Mutating a nanobody against a Streptomyces tetratricopeptide repeat protein

The target is a tetratricopeptide repeat-containing protein from an unclassified Streptomyces, possibly just one domain of it.

Target sequence: MRPALATGTGTGTGTDPIVLFRTAGALRRLGRYDEGLSAIDRAIDCLPPGDISVHADLVRERSLLCAALGLHQHRAPTRASSGVPS

The site spans two helical stretches and the proline- and glycine-containing loop between them. The binder is a 118-residue nanobody.

Starting sequence: QVQLQESGGGLVQAGGSLRLSCAASGTDFSYTNFGWYRQAPGKERELVAGISSRDITTYADSVKSRFTISRDNAKNTVYLQMNSLKPEDTAVYYCAARDVRRPLEDYWGQGTQVTVSS

Numbering is sequential along each chain, with no antibody scheme. Initially, the binder's CDR1 and CDR2 loops meet the helix at target Asp45, CDR3 reaches target His55 and Val59, and both framework and CDR3 cover the target's Pro48 to Gly50 loop.

All structures and binding effects here are computed predictions, not experimental findings. Each round mutates the baseline, the best binder so far, and is judged against it.

Round 1. Q: Does the variant with phenylalanine in place of Asn33, isoleucine in place of Ser52 and asparagine in place of Ser53 enhance binding? A: No, predicted binding falls. Asn33 in CDR1 hydrogen-bonds to the backbone of target Asp45, a residue both CDR2 serines graze. Phenylalanine's side chain cannot make that bond, a possible cause, but the variant cannot be placed reliably.

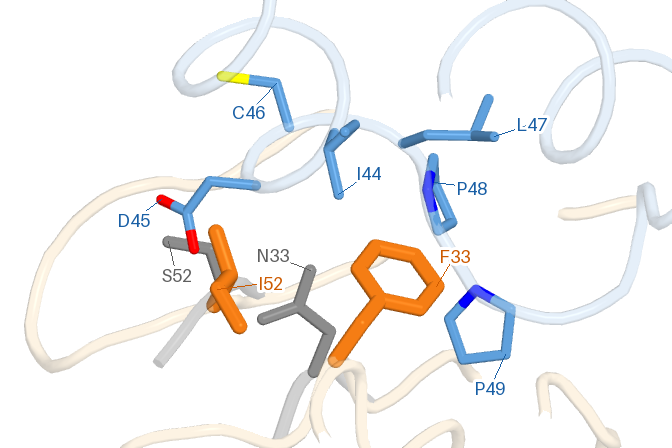
Phenylalanine in place of Asn33 and isoleucine in place of Ser52 are overlaid on the baseline pose, with old side chains gray, new ones orange and target Ile44 to Pro49 blue. The close-ups each come from a single predicted structure, whose polar contacts are dashed; a bond that most other predictions lack is treated as absent in the text.

Round 2. Q: Is a variant with arginine in place of Asn33, asparagine in place of Ser52 and alanine in place of Asp106 worth synthesizing for tighter binding? A: No, it is predicted to bind worse. Its position is uncertain, but it removes the side chains that hydrogen-bond to the target backbone at Asp45 (from Asn33) and Gly50 (from Asp106 in CDR3).

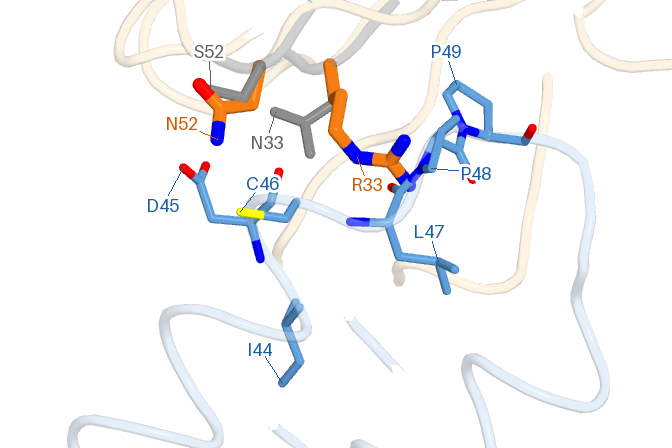
Arginine in place of Asn33 and asparagine in place of Ser52 are overlaid near target Asp45.

Round 3. Q: What is expected from phenylalanine in place of Gly35, glutamine in place of Ile56 and serine in place of Thr57? A: Predicted binding is impaired. Gly35 lies close to target Pro49, Ile56 rests against target Thr15 and Cys46, and Thr57 grazes target Gly8. Crowding and lost hydrophobic contact are plausible, though no dependable pose supports either.

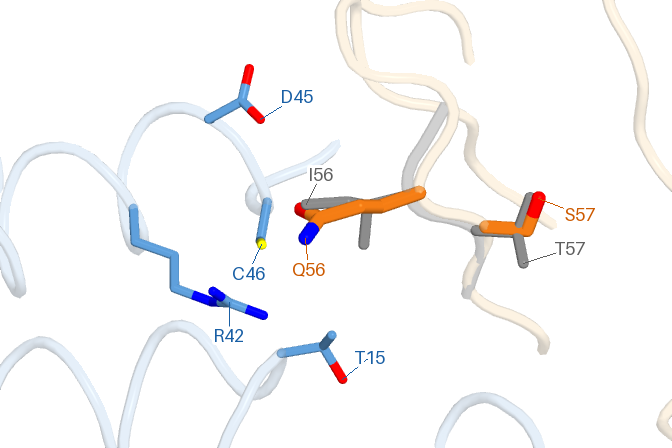
Glutamine in place of Ile56 and serine in place of Thr57 are overlaid near target Thr15 and Cys46.

Round 4. Q: Do asparagine in place of Thr32, histidine in place of Thr58 and aspartate in place of Pro103 enhance binding? A: No, modelled binding is about the same, so the baseline stays. Position 58 trades target Thr7 for Cys46, position 103 keeps target Val59 but loses His55, and position 32 stays unengaged. The binder's Asn33 bond and Ile56 packing also disappear, so gains and losses may cancel.

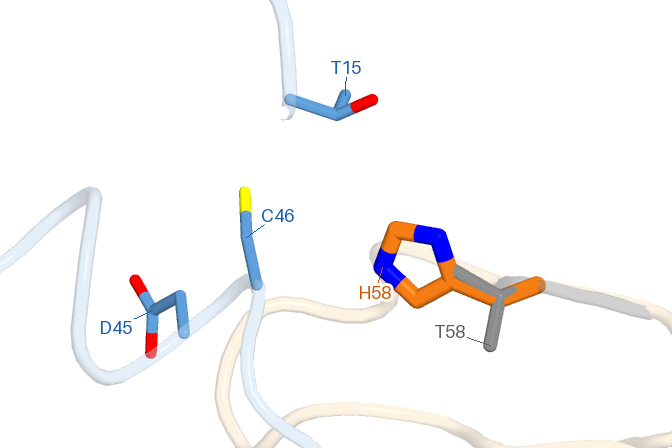
Histidine in place of Thr58 is shown with target Thr15, Asp45 and Cys46.

Round 5. Q: Is isoleucine in place of Pro103 worth making? A: Yes, predicted binding improves, and this becomes the baseline. Proline touches target His55 and Val59, while isoleucine also reaches Ile44 and Leu58, suggesting a better fit to this hydrophobic patch. The backbone bond to target His55 goes, but the binder shifts and its Arg98 gains hydrogen bonds to the target backbone at Leu47, Pro48 and Asp51.

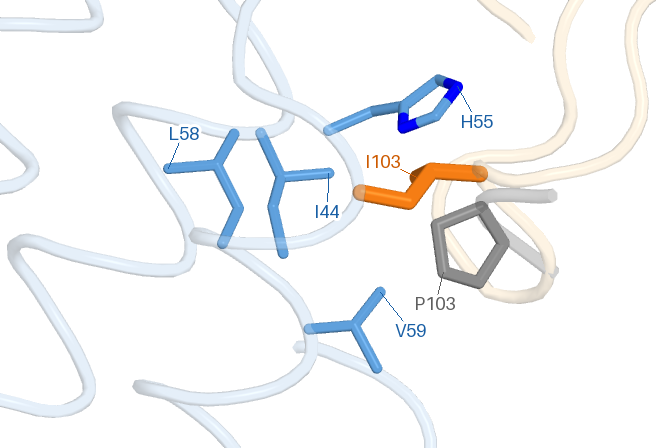
Isoleucine in place of Pro103 is shown with target Ile44, His55, Leu58 and Val59.

Round 6. Q: What is expected from leucine in place of Ser52, threonine in place of Ile56, glycine in place of Ala96 and phenylalanine in place of Leu104? A: Predicted binding is greatly impaired. In the baseline, Ser52 meets target Asp45, Ala96 meets target Pro49, and Leu104 covers target His55 and Val59. Resizing these side chains may spoil the fit, but the variant's placement is unresolved.

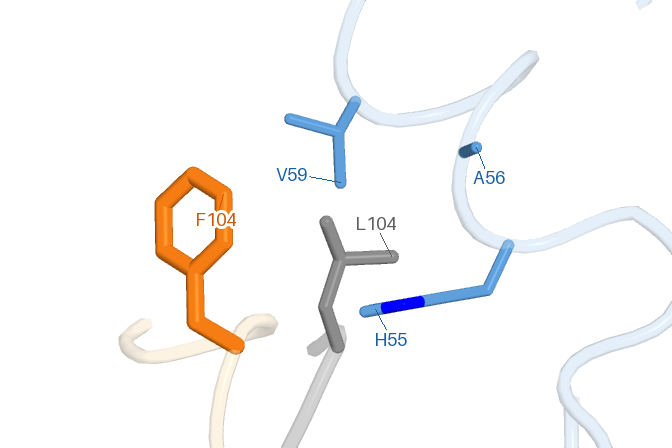
Phenylalanine in place of Leu104 is shown with target His55, Ala56 and Val59.

Round 7. Q: Do histidine in place of Thr58, threonine in place of Val100 and aspartate in place of Ile103 enhance binding? A: Yes, computed binding improves, and all three carry forward. In a shifted pose, His58 lies against target Cys46 and Pro48, where threonine only brushes Pro48. Thr100 retains contact with target Ile44 and adds a backbone hydrogen bond to target Arg62. Asp103 gives up most of isoleucine's packing, but binder Leu104 now reaches target Ile44, perhaps compensating. No single mutation can be credited.

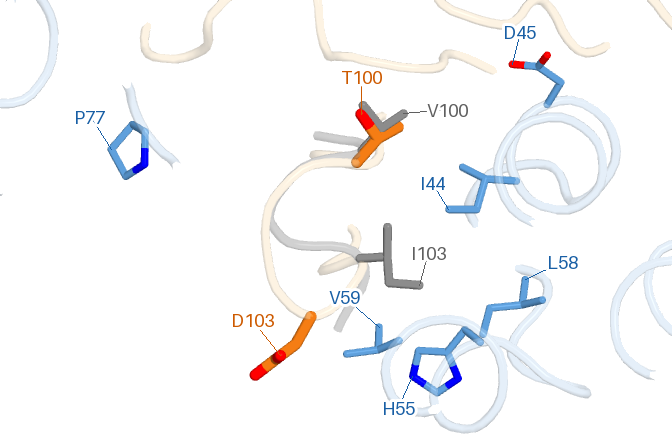
Aspartate in place of Ile103 and threonine in place of Val100 are shown with target Ile44, His55 and Val59.

Round 8. Q: Is a variant with threonine in place of Arg102, isoleucine in place of Asp103 and arginine in place of Glu105 worth synthesizing? A: No, it is predicted to bind far worse. Ile103 engages target Ile44, His55 and Val59, but binder Leu104 loses the first two, as though the neighbors compete. Position 102 loses its backbone bond to target Arg62, and neither residue at 105 makes lasting contact.

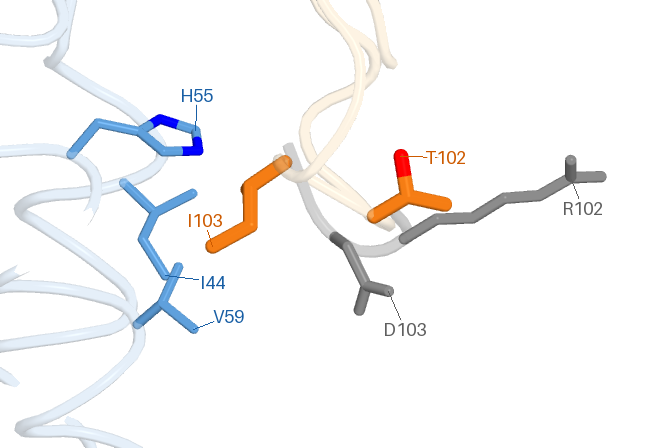
Isoleucine in place of Asp103 and threonine in place of Arg102 are shown with target Ile44, His55 and Val59.

Round 9. Q: What is expected from serine in place of Arg54, isoleucine in place of Arg102, tyrosine in place of Asp103 and glycine in place of Leu104? A: Modelled binding is much weaker. The pose shifts, and Tyr103 meets target Val59 and Pro77 and hydrogen-bonds to Arg62. That apparently cannot offset the losses, which include Arg54's salt bridge to target Asp45 and Leu104's hydrophobic packing.

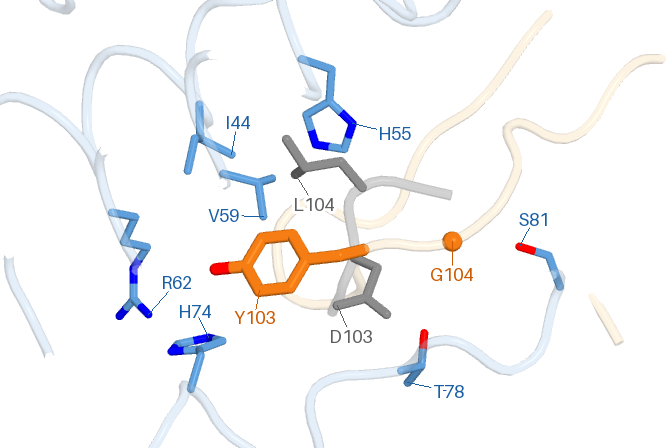
Tyrosine in place of Asp103 and glycine in place of Leu104 are shown with target Val59, Arg62 and Thr78.

Round 10. Q: Do alanine in place of Phe34, phenylalanine in place of Gly35, isoleucine in place of Thr100 and phenylalanine in place of Arg101 enhance binding? A: No, predicted binding drops sharply, with no trustworthy pose to explain it. Of the original residues, only Thr100 engages firmly, at target Ile44 and Arg62. Phe34 and Gly35 merely skim target Pro49, but changing their size might disturb the nanobody's own fold.

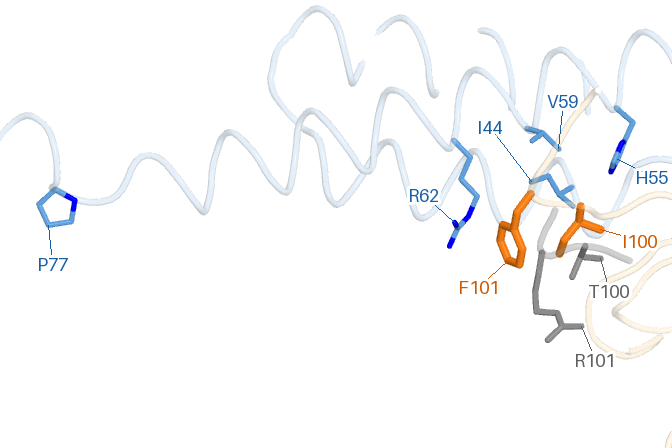
Isoleucine in place of Thr100 and phenylalanine in place of Arg101 are shown with target Ile44, Arg62 and Pro77.

Round 11. Q: Is isoleucine in place of Asp103 worth making alone? A: No, it is expected to bind worse. Isoleucine gains packing against target Ile44, Leu58 and Val59, but the binder shifts and its Ser52 and Ile56 release target Asp45. The residue that helps in round 5 hurts here, suggesting that a local CDR3 gain can cost CDR2 its hold.

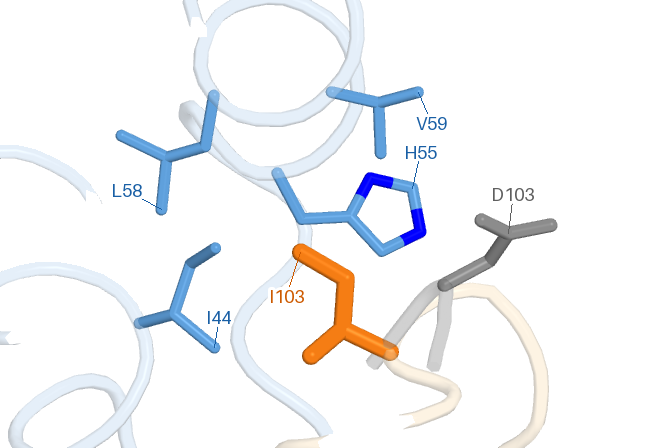
Isoleucine in place of Asp103 is shown with target Ile44, His55, Leu58 and Val59.

Round 12. Q: What is expected from serine in place of Arg54? A: Predicted binding is severely impaired. Serine hydrogen-bonds to target Asp45 but, being neutral, cannot replace the salt bridge. As the pose shifts, Ile56 loses target Asp45 and Thr100 loses its bond to target Arg62. This lone mutation suggests that arginine's charge and reach matter.

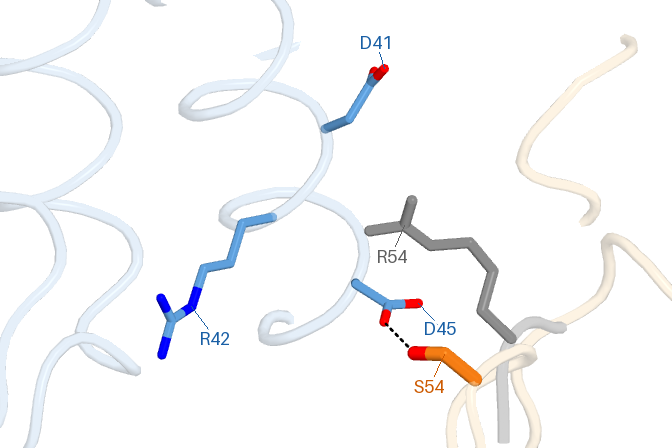
Serine in place of Arg54 is shown with target Asp41, Arg42 and Asp45.

Round 13. Q: Do leucine in place of Thr57, threonine in place of Arg102, isoleucine in place of Asp103 and glycine in place of Leu104 enhance binding? A: Yes, predicted binding improves, giving a new baseline. The pose shifts, position 102's backbone bond moves from target Arg62 to His55, and Ile103 settles against target Ala56 and Val59. Binder Arg54 also reaches target Asp41, while Leu57 makes no lasting contact. Glycine sacrifices leucine's packing but may give Ile103 room it lacks in rounds 8 and 11, though no variant isolates this.

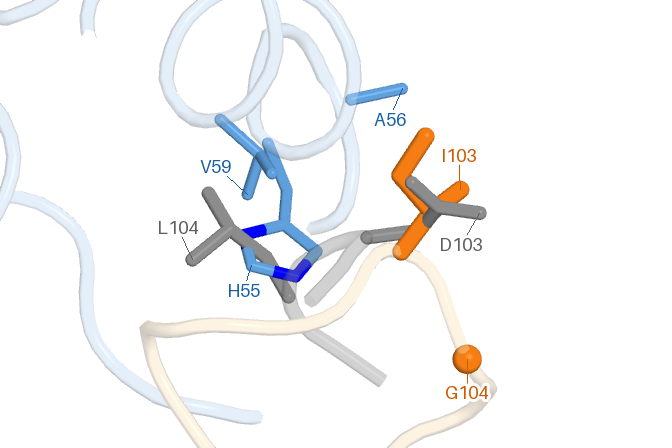
Glycine in place of Leu104 and isoleucine in place of Asp103 are shown with target His55, Ala56 and Val59.

Round 14. Q: Is a variant with histidine in place of Arg54, leucine in place of Ile56 and isoleucine in place of Asp106 worth synthesizing? A: No, computed binding is far worse, and its pose is uncertain. Arg54 and Ile56 both hold target Asp45, and a shorter, mostly neutral histidine probably forfeits the salt bridge. Isoleucine's side chain cannot reproduce Asp106's hydrogen bond to target Gly50.

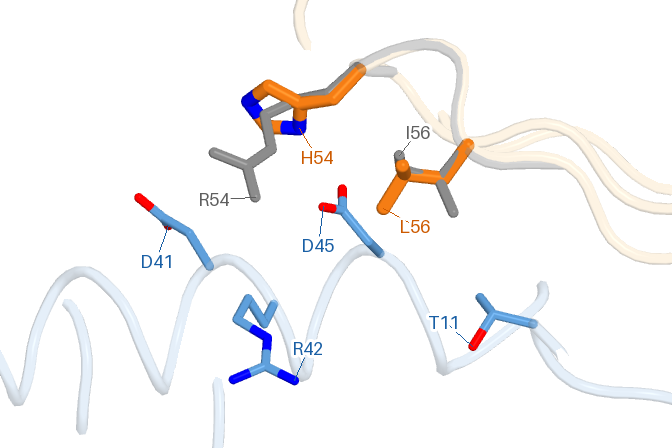
Histidine in place of Arg54 and leucine in place of Ile56 are overlaid near target Asp41 and Asp45.

Round 15. Q: What is expected from lysine in place of Arg98, asparagine in place of Asp99, arginine in place of Thr102 and phenylalanine in place of Ile103? A: Predicted binding is greatly impaired. Arg98 bonds to the target backbone at Pro48 and Asp51, which lysine may fail to bridge, and phenylalanine may crowd target Ala56 and Val59. Without a reliable pose, both remain guesses.

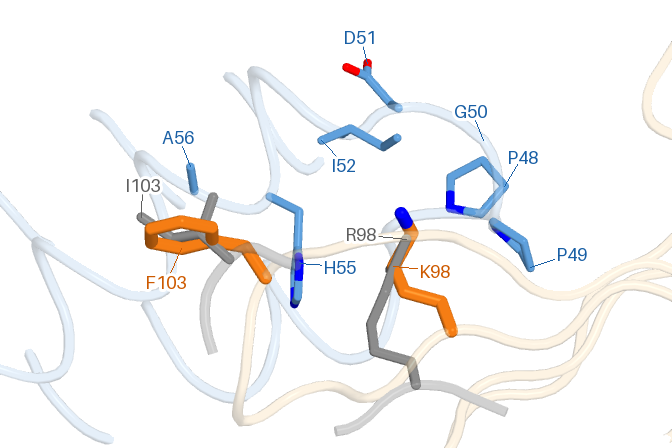
Lysine in place of Arg98 and phenylalanine in place of Ile103 are shown with target Pro48, Asp51 and Ala56.

Round 16. Q: Do tryptophan in place of Thr100, methionine in place of Ile103 and asparagine in place of Asp106 enhance binding? A: No, modelled binding falls steeply. Trp100 adds target Arg62 and Pro77, and Met103 adds target Arg60. However, position 106's hydrogen bond moves from target Gly50 to Pro49, while binder Tyr37 switches the opposite way and loses its Pro49 packing. Disturbing this grip on the loop may outweigh the added contact.

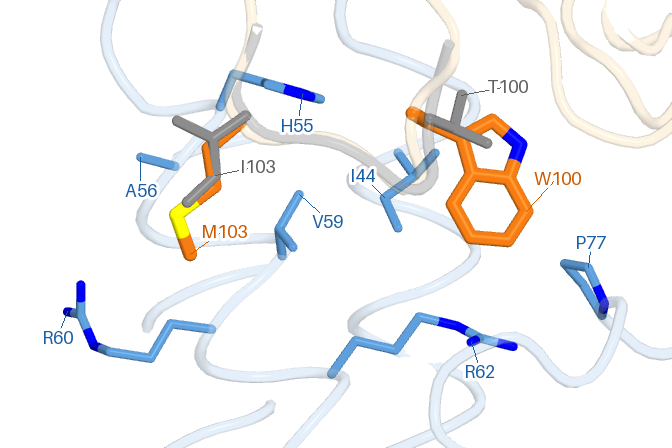
Tryptophan in place of Thr100 and methionine in place of Ile103 are shown with target Ile44, Arg60 and Arg62.

The best design comes from round 13 and is predicted to bind far better than the start, with a confidently modelled interface. Its changed residues are Leu57, His58, Thr100, Thr102, Ile103 and Gly104.

Final sequence: QVQLQESGGGLVQAGGSLRLSCAASGTDFSYTNFGWYRQAPGKERELVAGISSRDILHYADSVKSRFTISRDNAKNTVYLQMNSLKPEDTAVYYCAARDTRTIGEDYWGQGTQVTVSS

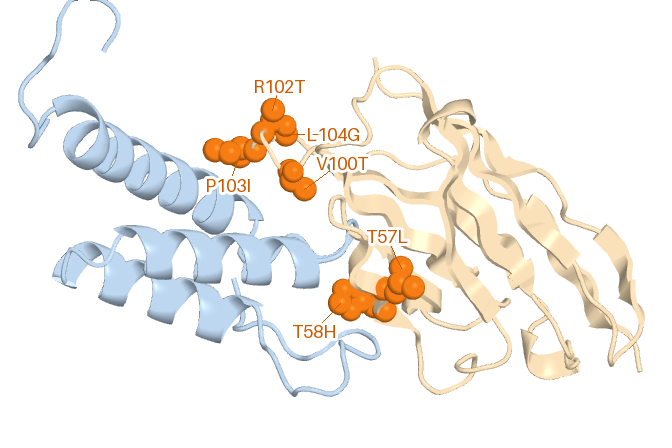
The final complex shows the target pale blue, the binder pale orange and side chains that differ from the start as orange spheres.

At target Asp45, the predictions favor a long, positive side chain, binder Arg54, supported by hydrogen bonds from Ser52 and His58 and packing from Ile56. Nearby, binder Asn33 bonds to the backbone of target Ile44. Around the target's Pro48 to Asp51 loop, they favor keeping the binder's aromatic Tyr37 and Trp108, nonpolar Leu47 and small Ala96, with Arg98 and Asp106 bonding to the target backbone. At target His55, Ala56 and Val59, they favor binder Thr102, hydrophobic Ile103 and tiny Gly104 as a combination.

The clearest things to avoid are replacing Arg54 with a short neutral residue and adding CDR3 packing at the expense of the Asp45 contacts. Bulk at binder positions 33 and 35 and replacements of Arg98 or Asp106 also accompany poorer predictions, though only ever alongside other mutations.